# Nanobody mutations against a Pseudomonas cupin domain

The target was an (S)-ureidoglycine aminohydrolase cupin domain-containing protein from Pseudomonas, possibly just one domain of it. The binder was a 126-residue nanobody (VHH), numbered sequentially along its chain.

Target sequence: MRKSAPNFAPRYTFTSPTPVGQPLGEPVALTRTAAHRPLADGNGVTGIWECTPGRFRRQVEQAEYSYIVSGEGRFTPDEGQAVEFRAGDALYFAAATQGTWDIRQTVRKTYLIFD

Starting nanobody: QVQLVESGGGLVQAGGSLRLSCAVSGRISSVYSVGWFRQAPGKEREFVAGISLRGDLTYVADSAKGRFTISRDNAKNSVYLQMDSLKPEDTALYYCAARTRIARDFYSSEDEYDYWGQGTQVTVSS

The site spanned several target strands and their neighboring loops, mixing hydrophobic residues (V45, W49, I113) with polar and charged ones (R58, Q59, E61, D115). All structures and binding changes here were computational predictions, not experimental observations. A script chose the mutations, always in the nanobody, and each round was built on and compared with the running best.

## Round 1: D105L

D105, in CDR3, formed a salt bridge with target R58 and hydrogen bonds with T31 and W49. With leucine there, predicted affinity fell sharply, and the complex could not be modelled with confidence. Leucine is similar in size but has no charge or side-chain hydrogen bonding, so this spot probably needed aspartate's polar chemistry.

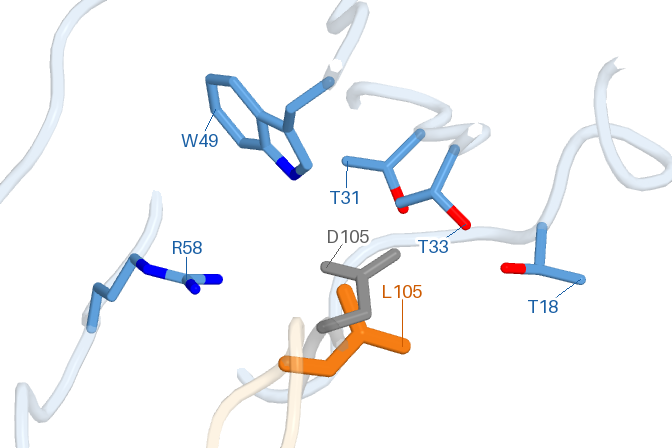
D105L laid onto the earlier pose near target T31, W49 and R58, with the old side chain gray, the new one orange and target residues blue. In every panel, a dashed line is a polar contact in that particular model; only those that persist from model to model count as bonds in the text.

## Round 2: R104Y and D105K

CDR3's R104 rested against target H36, while D105 paired with target R58. Changing both brought a large fall in predicted affinity and left no reliable pose. Lysine beside an arginine may have turned attraction into repulsion, though the tyrosine's share was unknown.

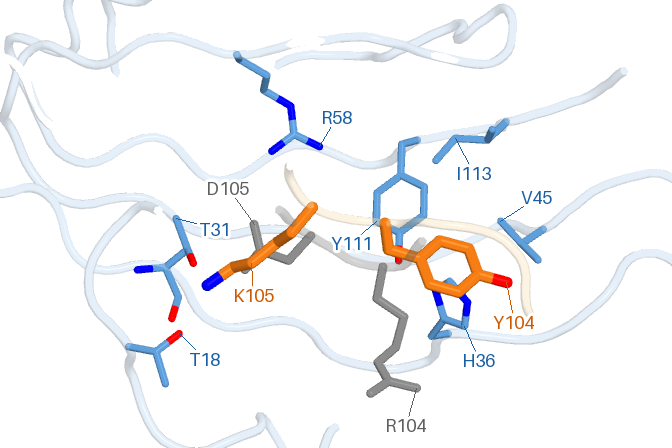
R104Y and D105K overlaid on the earlier pose, near target T31, H36 and R58.

## Round 3: L57K and D105T

L57, in CDR2, packed against target E61, A96 and Q98, and D105 held its salt bridge. Predicted affinity again fell steeply, with the binding mode uncertain. Threonine can hydrogen-bond but cannot replace a negative charge, and lysine may also have suited leucine's niche poorly.

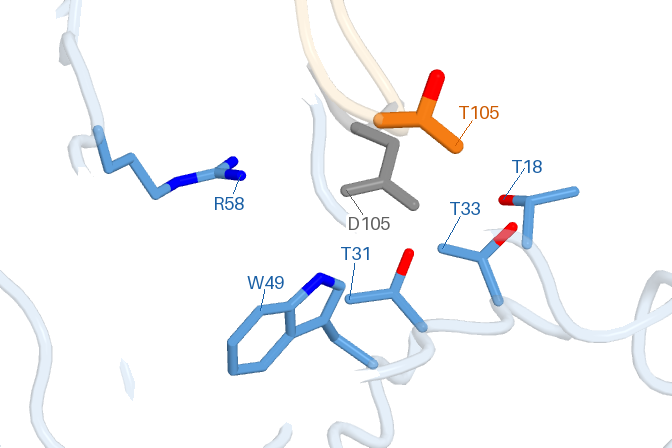
D105T placed on the earlier pose beside target T31, W49 and R58.

## Round 4: L57D, R104S and Y107R

Along with L57 and R104, this round replaced CDR3's Y107, which lay against target Q59 and E61 and hydrogen-bonded to their backbone. The result was a large fall in predicted affinity, without a credible pose. Aspartate near target E61 could have been repelled, but the mutations could not be separated.

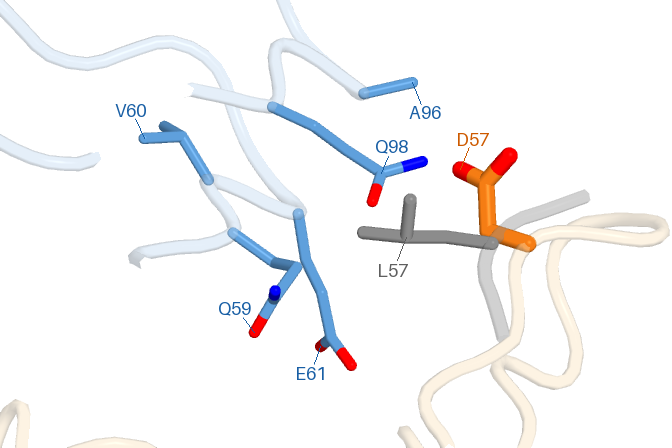
L57D superimposed on the earlier pose near target E61, A96 and Q98.

## Round 5: R104L and Y107N

R104 touched target H36, and Y107 gripped the target's Q59–E61 stretch. Predicted affinity held about level, so neither mutation was kept.

L104 settled against target T33, W49, Y111 and I113, and its backbone hydrogen-bonded to R58. N107, however, only grazed target G21, and binder D105 lost its salt bridge. New hydrophobic packing may have offset those losses.

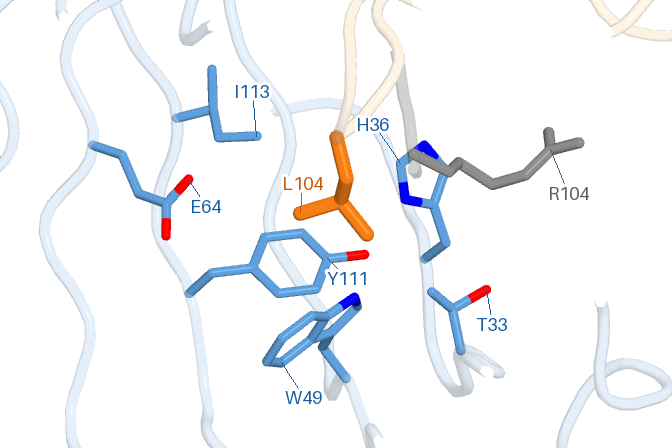
R104L among target T33, W49, Y111 and I113.

## Round 6: I102F

CDR3's I102 sat against target G44, V45 and I113. Phenylalanine made predicted affinity fall, and no dependable pose emerged. Both residues are hydrophobic, so the larger, flat ring was probably the wrong shape.

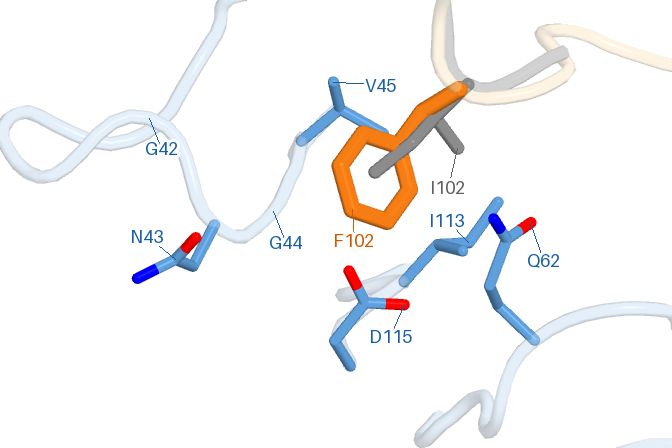
I102F near target G44, V45 and I113.

## Round 7: R104H

R104, whose partner was target H36, became histidine. Predicted affinity rose, and this variant became the running best.

H104 packed against target W49, Y111 and I113, hydrogen-bonded to K109, and bonded through its backbone to R58. Binder I102 also gained a backbone hydrogen bond to target H36. A compact ring with polar nitrogens seemed to suit a hydrophobic pocket bordered by lysine.

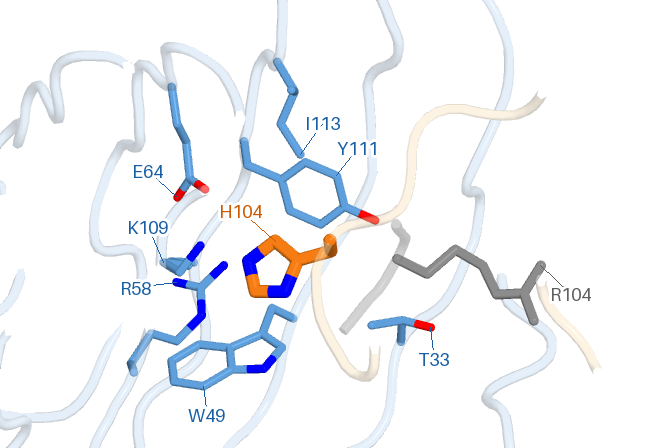
R104H with target W49, R58, K109, Y111 and I113.

## Round 8: D56R and I102P

CDR2's D56 had no lasting target contact, whereas I102 packed on target G44, V45, Q62 and I113 and bonded to H36. Predicted affinity fell a long way.

R56 only brushed target Q98. P102 touched target N43, G44 and Q62 but lost V45, I113 and the H36 bond, and binder R99 lost its salt bridge to target E61. Proline, being short and lacking a backbone NH, was the likelier cause.

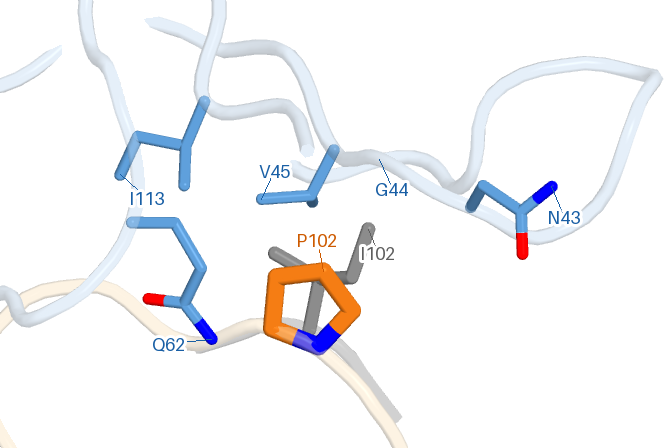
I102P beside target N43, G44, V45 and I113.

## Round 9: G55V and Y59R

In CDR2, G55 made no persistent contact, while Y59 packed on target Q59 and hydrogen-bonded to E61. The pair produced a rise in predicted affinity and was carried forward.

V55 packed against target E61 and A96, and R59 reached target G21 and Q22, bonding to the G21 backbone. Binder T58 gained a backbone bond to target Q59, although D105's bond to target W49 and H104's to target R58 lapsed. Filling space and reaching another loop may both have helped.

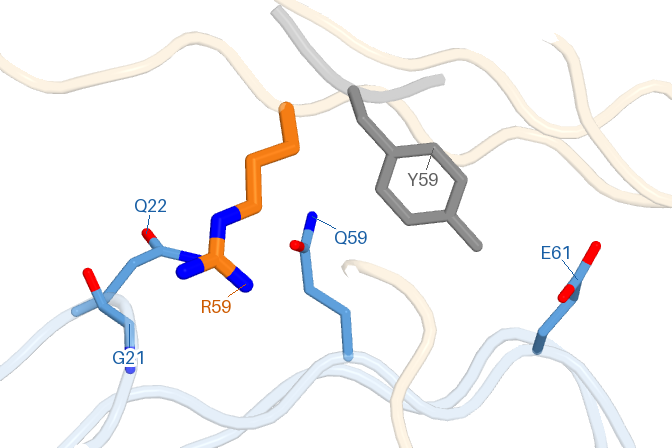
Y59R with target G21, Q22, Q59 and E61.

## Round 10: S33H, V55N and F106Q

CDR1's S33 grazed target E61, V55 packed on E61 and A96, and CDR3's F106 leaned on target Q59 and E61. Predicted affinity fell.

H33 remained marginal. N55 kept target A96 and bonded to the E61 backbone, but Q106 scarcely reached target T31, and binder R59 let go of target G21. The new hydrogen bonding apparently did not repay the lost packing.

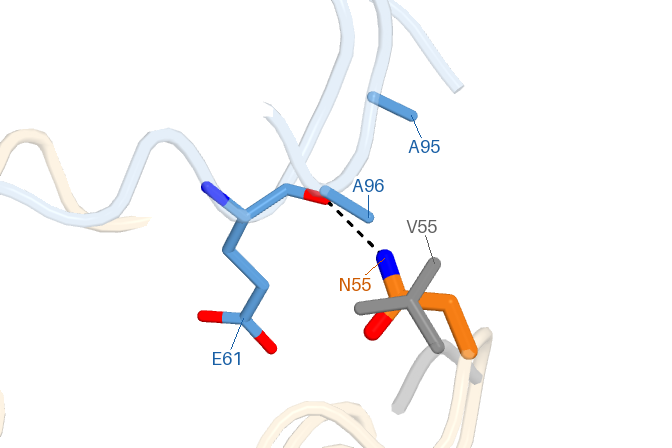
V55N next to target E61, A95 and A96.

## Round 11: V55A, R59K and R99T

V55 packed on target E61 and A96, binder R59 held target G21 and Q22, and CDR3's R99 formed a salt bridge with E61. A steep fall in predicted affinity followed, with no trustworthy pose. Every replacement was smaller and threonine removed a charge, so several supports may have gone together.

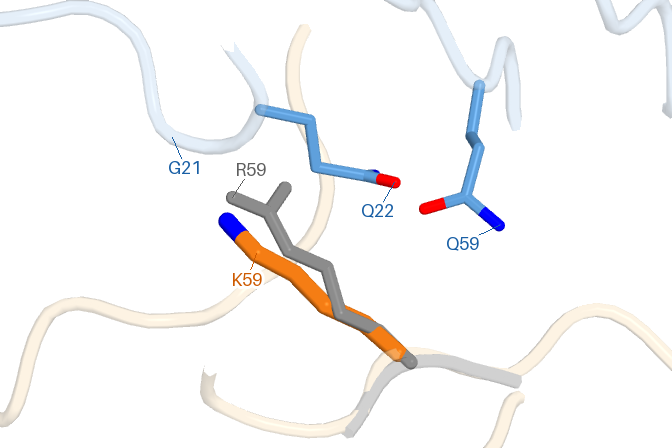
R59K set onto the earlier pose near target G21, Q22 and Q59.

## Round 12: S52N, L57I and I102R

CDR2's S52 hydrogen-bonded to target E61, L57 packed on Q59, E61, A96 and Q98, and I102 covered G44, V45 and I113. Predicted affinity fell heavily.

N52 kept its bond, but I57 retained only target Q59. R102 left target I113 and formed a salt bridge with D115, which binder R54 and Y32 both lost. The arginine may merely have displaced existing partners while hydrophobic packing suffered.

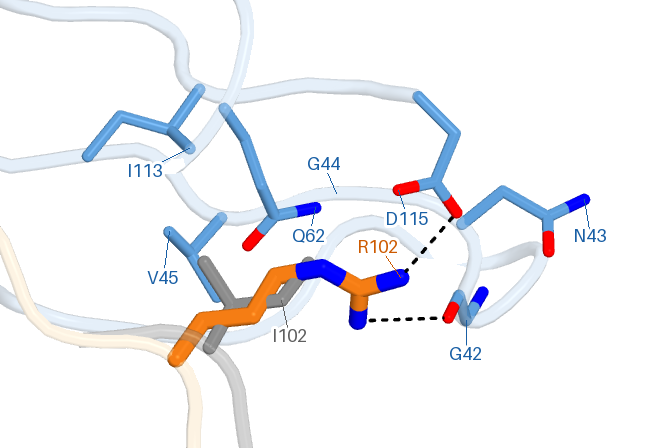
I102R near target G44, V45, I113 and D115.

## Round 13: T58K, R59H and I102D

Binder T58 bonded through its backbone to target Q59, binder R59 reached target G21 and Q22, and I102 occupied its hydrophobic patch. Once all three were replaced, predicted affinity fell far and the pose was unresolved. Aspartate against target V45 and I113, close to acidic D115, was a plausible cause, though not an isolated one.

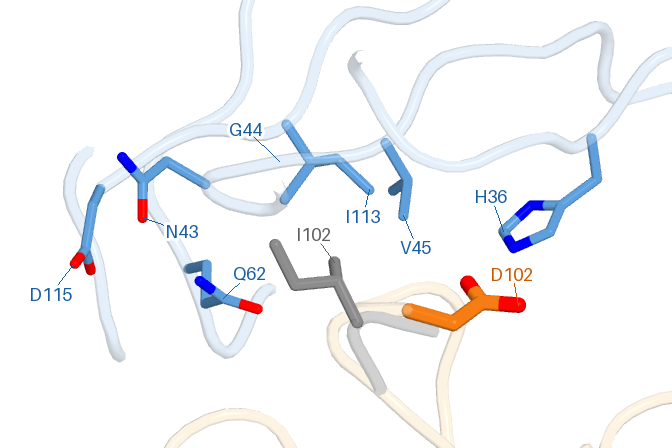
I102D near target V45, I113 and D115.

## Round 14: D56P, Y107W and S108D

D56 only skimmed target Q98, and neither Y107 nor its CDR3 neighbor S108 had a stable contact in the running best. Predicted affinity rose, and all three mutations were kept.

W107 packed on and hydrogen-bonded to target Q59, while P56 and D108 just brushed target A96 and G21, respectively. Binder R59 traded target G21 for hydrogen bonds to Q22 and Q59, and H104 regained its bond to target R58. Tryptophan's broad ring offered a likely explanation, though proline might also have stiffened CDR2.

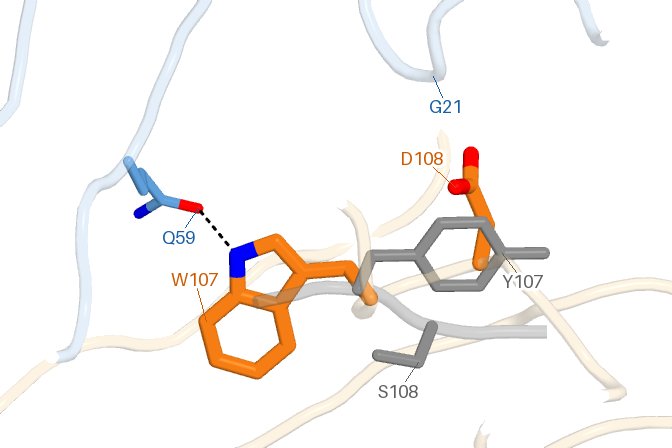
Y107W and S108D beside target G21 and Q59.

## Round 15: S52N, V55T and H104S

S52 bonded to target E61, V55 packed on E61 and A96, and H104 filled the pocket at target W49, K109, Y111 and I113. This combination made predicted affinity fall.

N52 preserved the bond, but T55 hardly touched its partners, and S104 lay against target T33 and H36 instead of the pocket. Serine was probably too small, and threonine's hydroxyl may have weakened packing.

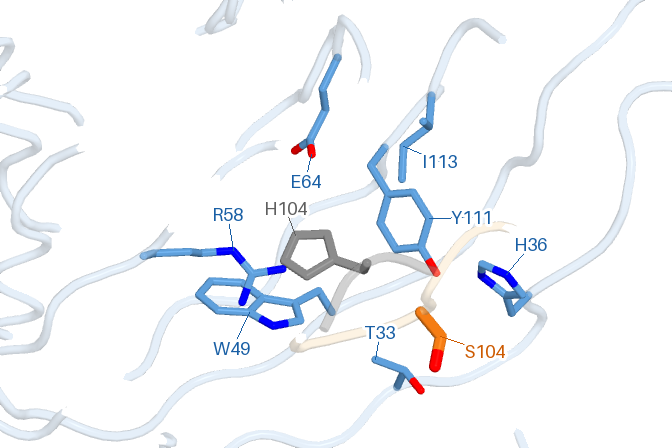
H104S with target T33, H36, W49, Y111 and I113.

## Round 16: Y32A and D108Y

CDR1's Y32 packed on target Q62 and D115 and hydrogen-bonded to the latter, while D108 grazed target G21. The fall in predicted affinity was large.

A32 only brushed target E61. Y108 packed on target G21 and bonded to Q22, while binder R59 lost its bond to target Q59. Either the lost bulk at 32 or a disturbance around R59 could have been responsible.

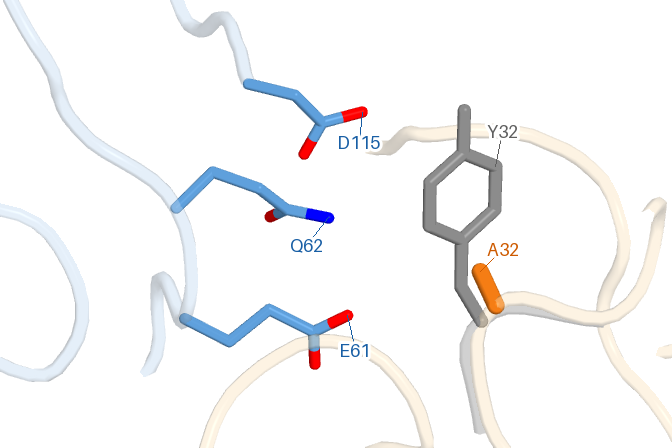
Y32A near target E61, Q62 and D115.

## Round 17: Y32L, T58H and E110P

Y32 held target Q62 and D115, binder T58 made its backbone bond to target Q59, and CDR3's E110 had no regular contact. Predicted affinity rose, making this the running best.

L32 touched target E61 and Q62 only lightly, H58 kept the backbone bond, and P110 made no lasting contact. Binder L57 regained target Q59, but I102 lost target G44 and W107 lost a hydrogen bond to target Q59. These contacts did not explain the gain, although they showed that Y32's bond to D115 was dispensable here.

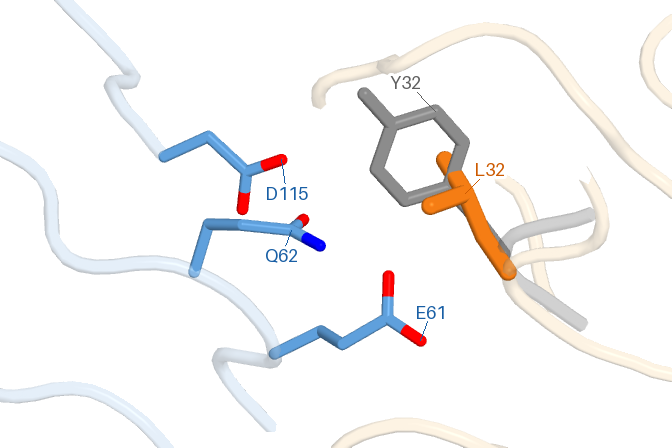
Y32L near target E61, Q62 and D115.

## Round 18: S52T, R54Y and F106Y

S52 bonded to target E61, CDR2's R54 formed a salt bridge with target D115, and F106 packed on E61. Predicted affinity fell sharply.

The nanobody shifted on the target. T52 touched target E61 without a hydrogen bond, neither tyrosine found a steady partner, and binder L57, R59 and H104 also lost contacts. Removing the salt bridge may have loosened the whole pose, but no mutation was tested alone.

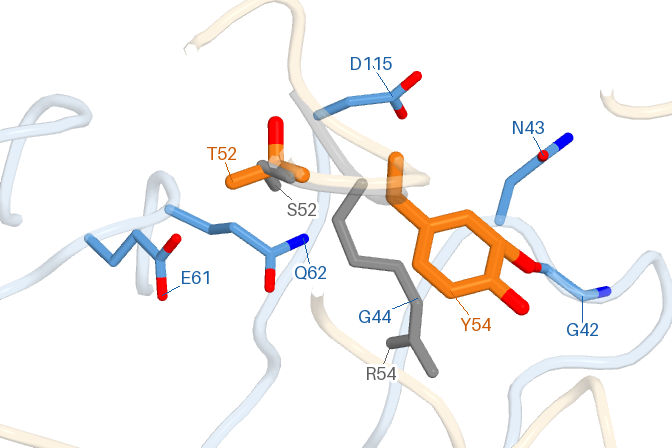
R54Y and S52T near target E61, Q62 and D115, with the old binder laid onto the new pose.

## The final design

The round 17 design was the best overall, with a confidently modelled interface and predicted affinity far above the start. It carried Y32L, G55V, D56P, T58H, Y59R, R104H, Y107W, S108D and E110P.

Final sequence: QVQLVESGGGLVQAGGSLRLSCAVSGRISSVLSVGWFRQAPGKEREFVAGISLRVPLHRVADSAKGRFTISRDNAKNSVYLQMDSLKPEDTALYYCAARTRIAHDFWDSPDEYDYWGQGTQVTVSS

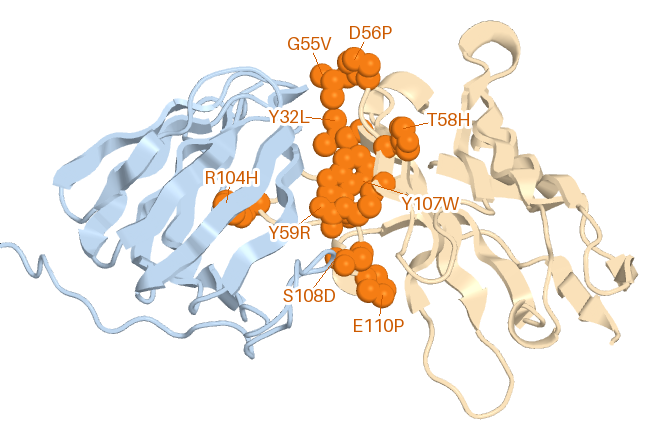
The whole final complex, with the target pale blue, the binder pale orange and side chains that differ from the start as orange spheres.

## What the target wanted from a binder

The clearest preferences, each backed by a single mutation, lay in CDR3. The predictions favored isoleucine at 102 against target V45 and I113, histidine at 104 in the pocket of target W49, K109, Y111 and I113, and aspartate at 105 facing target R58 and W49.

Combined mutations gave less direct support for the rest. Around target E61, the predictions favored a small hydrogen-bonding residue at 52, arginine at 99, and hydrophobic packing from binder V55, L57 and F106. They also favored binder R54 opposite target D115, binder R59 reaching target Q22 and Q59, and binder W107 against target Q59.

The predictions argued against removing the charge at 105, putting aromatic, charged or proline residues at 102, shrinking 104 to serine, and giving up the arginines at 54 and 99. New polar contacts tended not to pay when they came at the cost of established packing.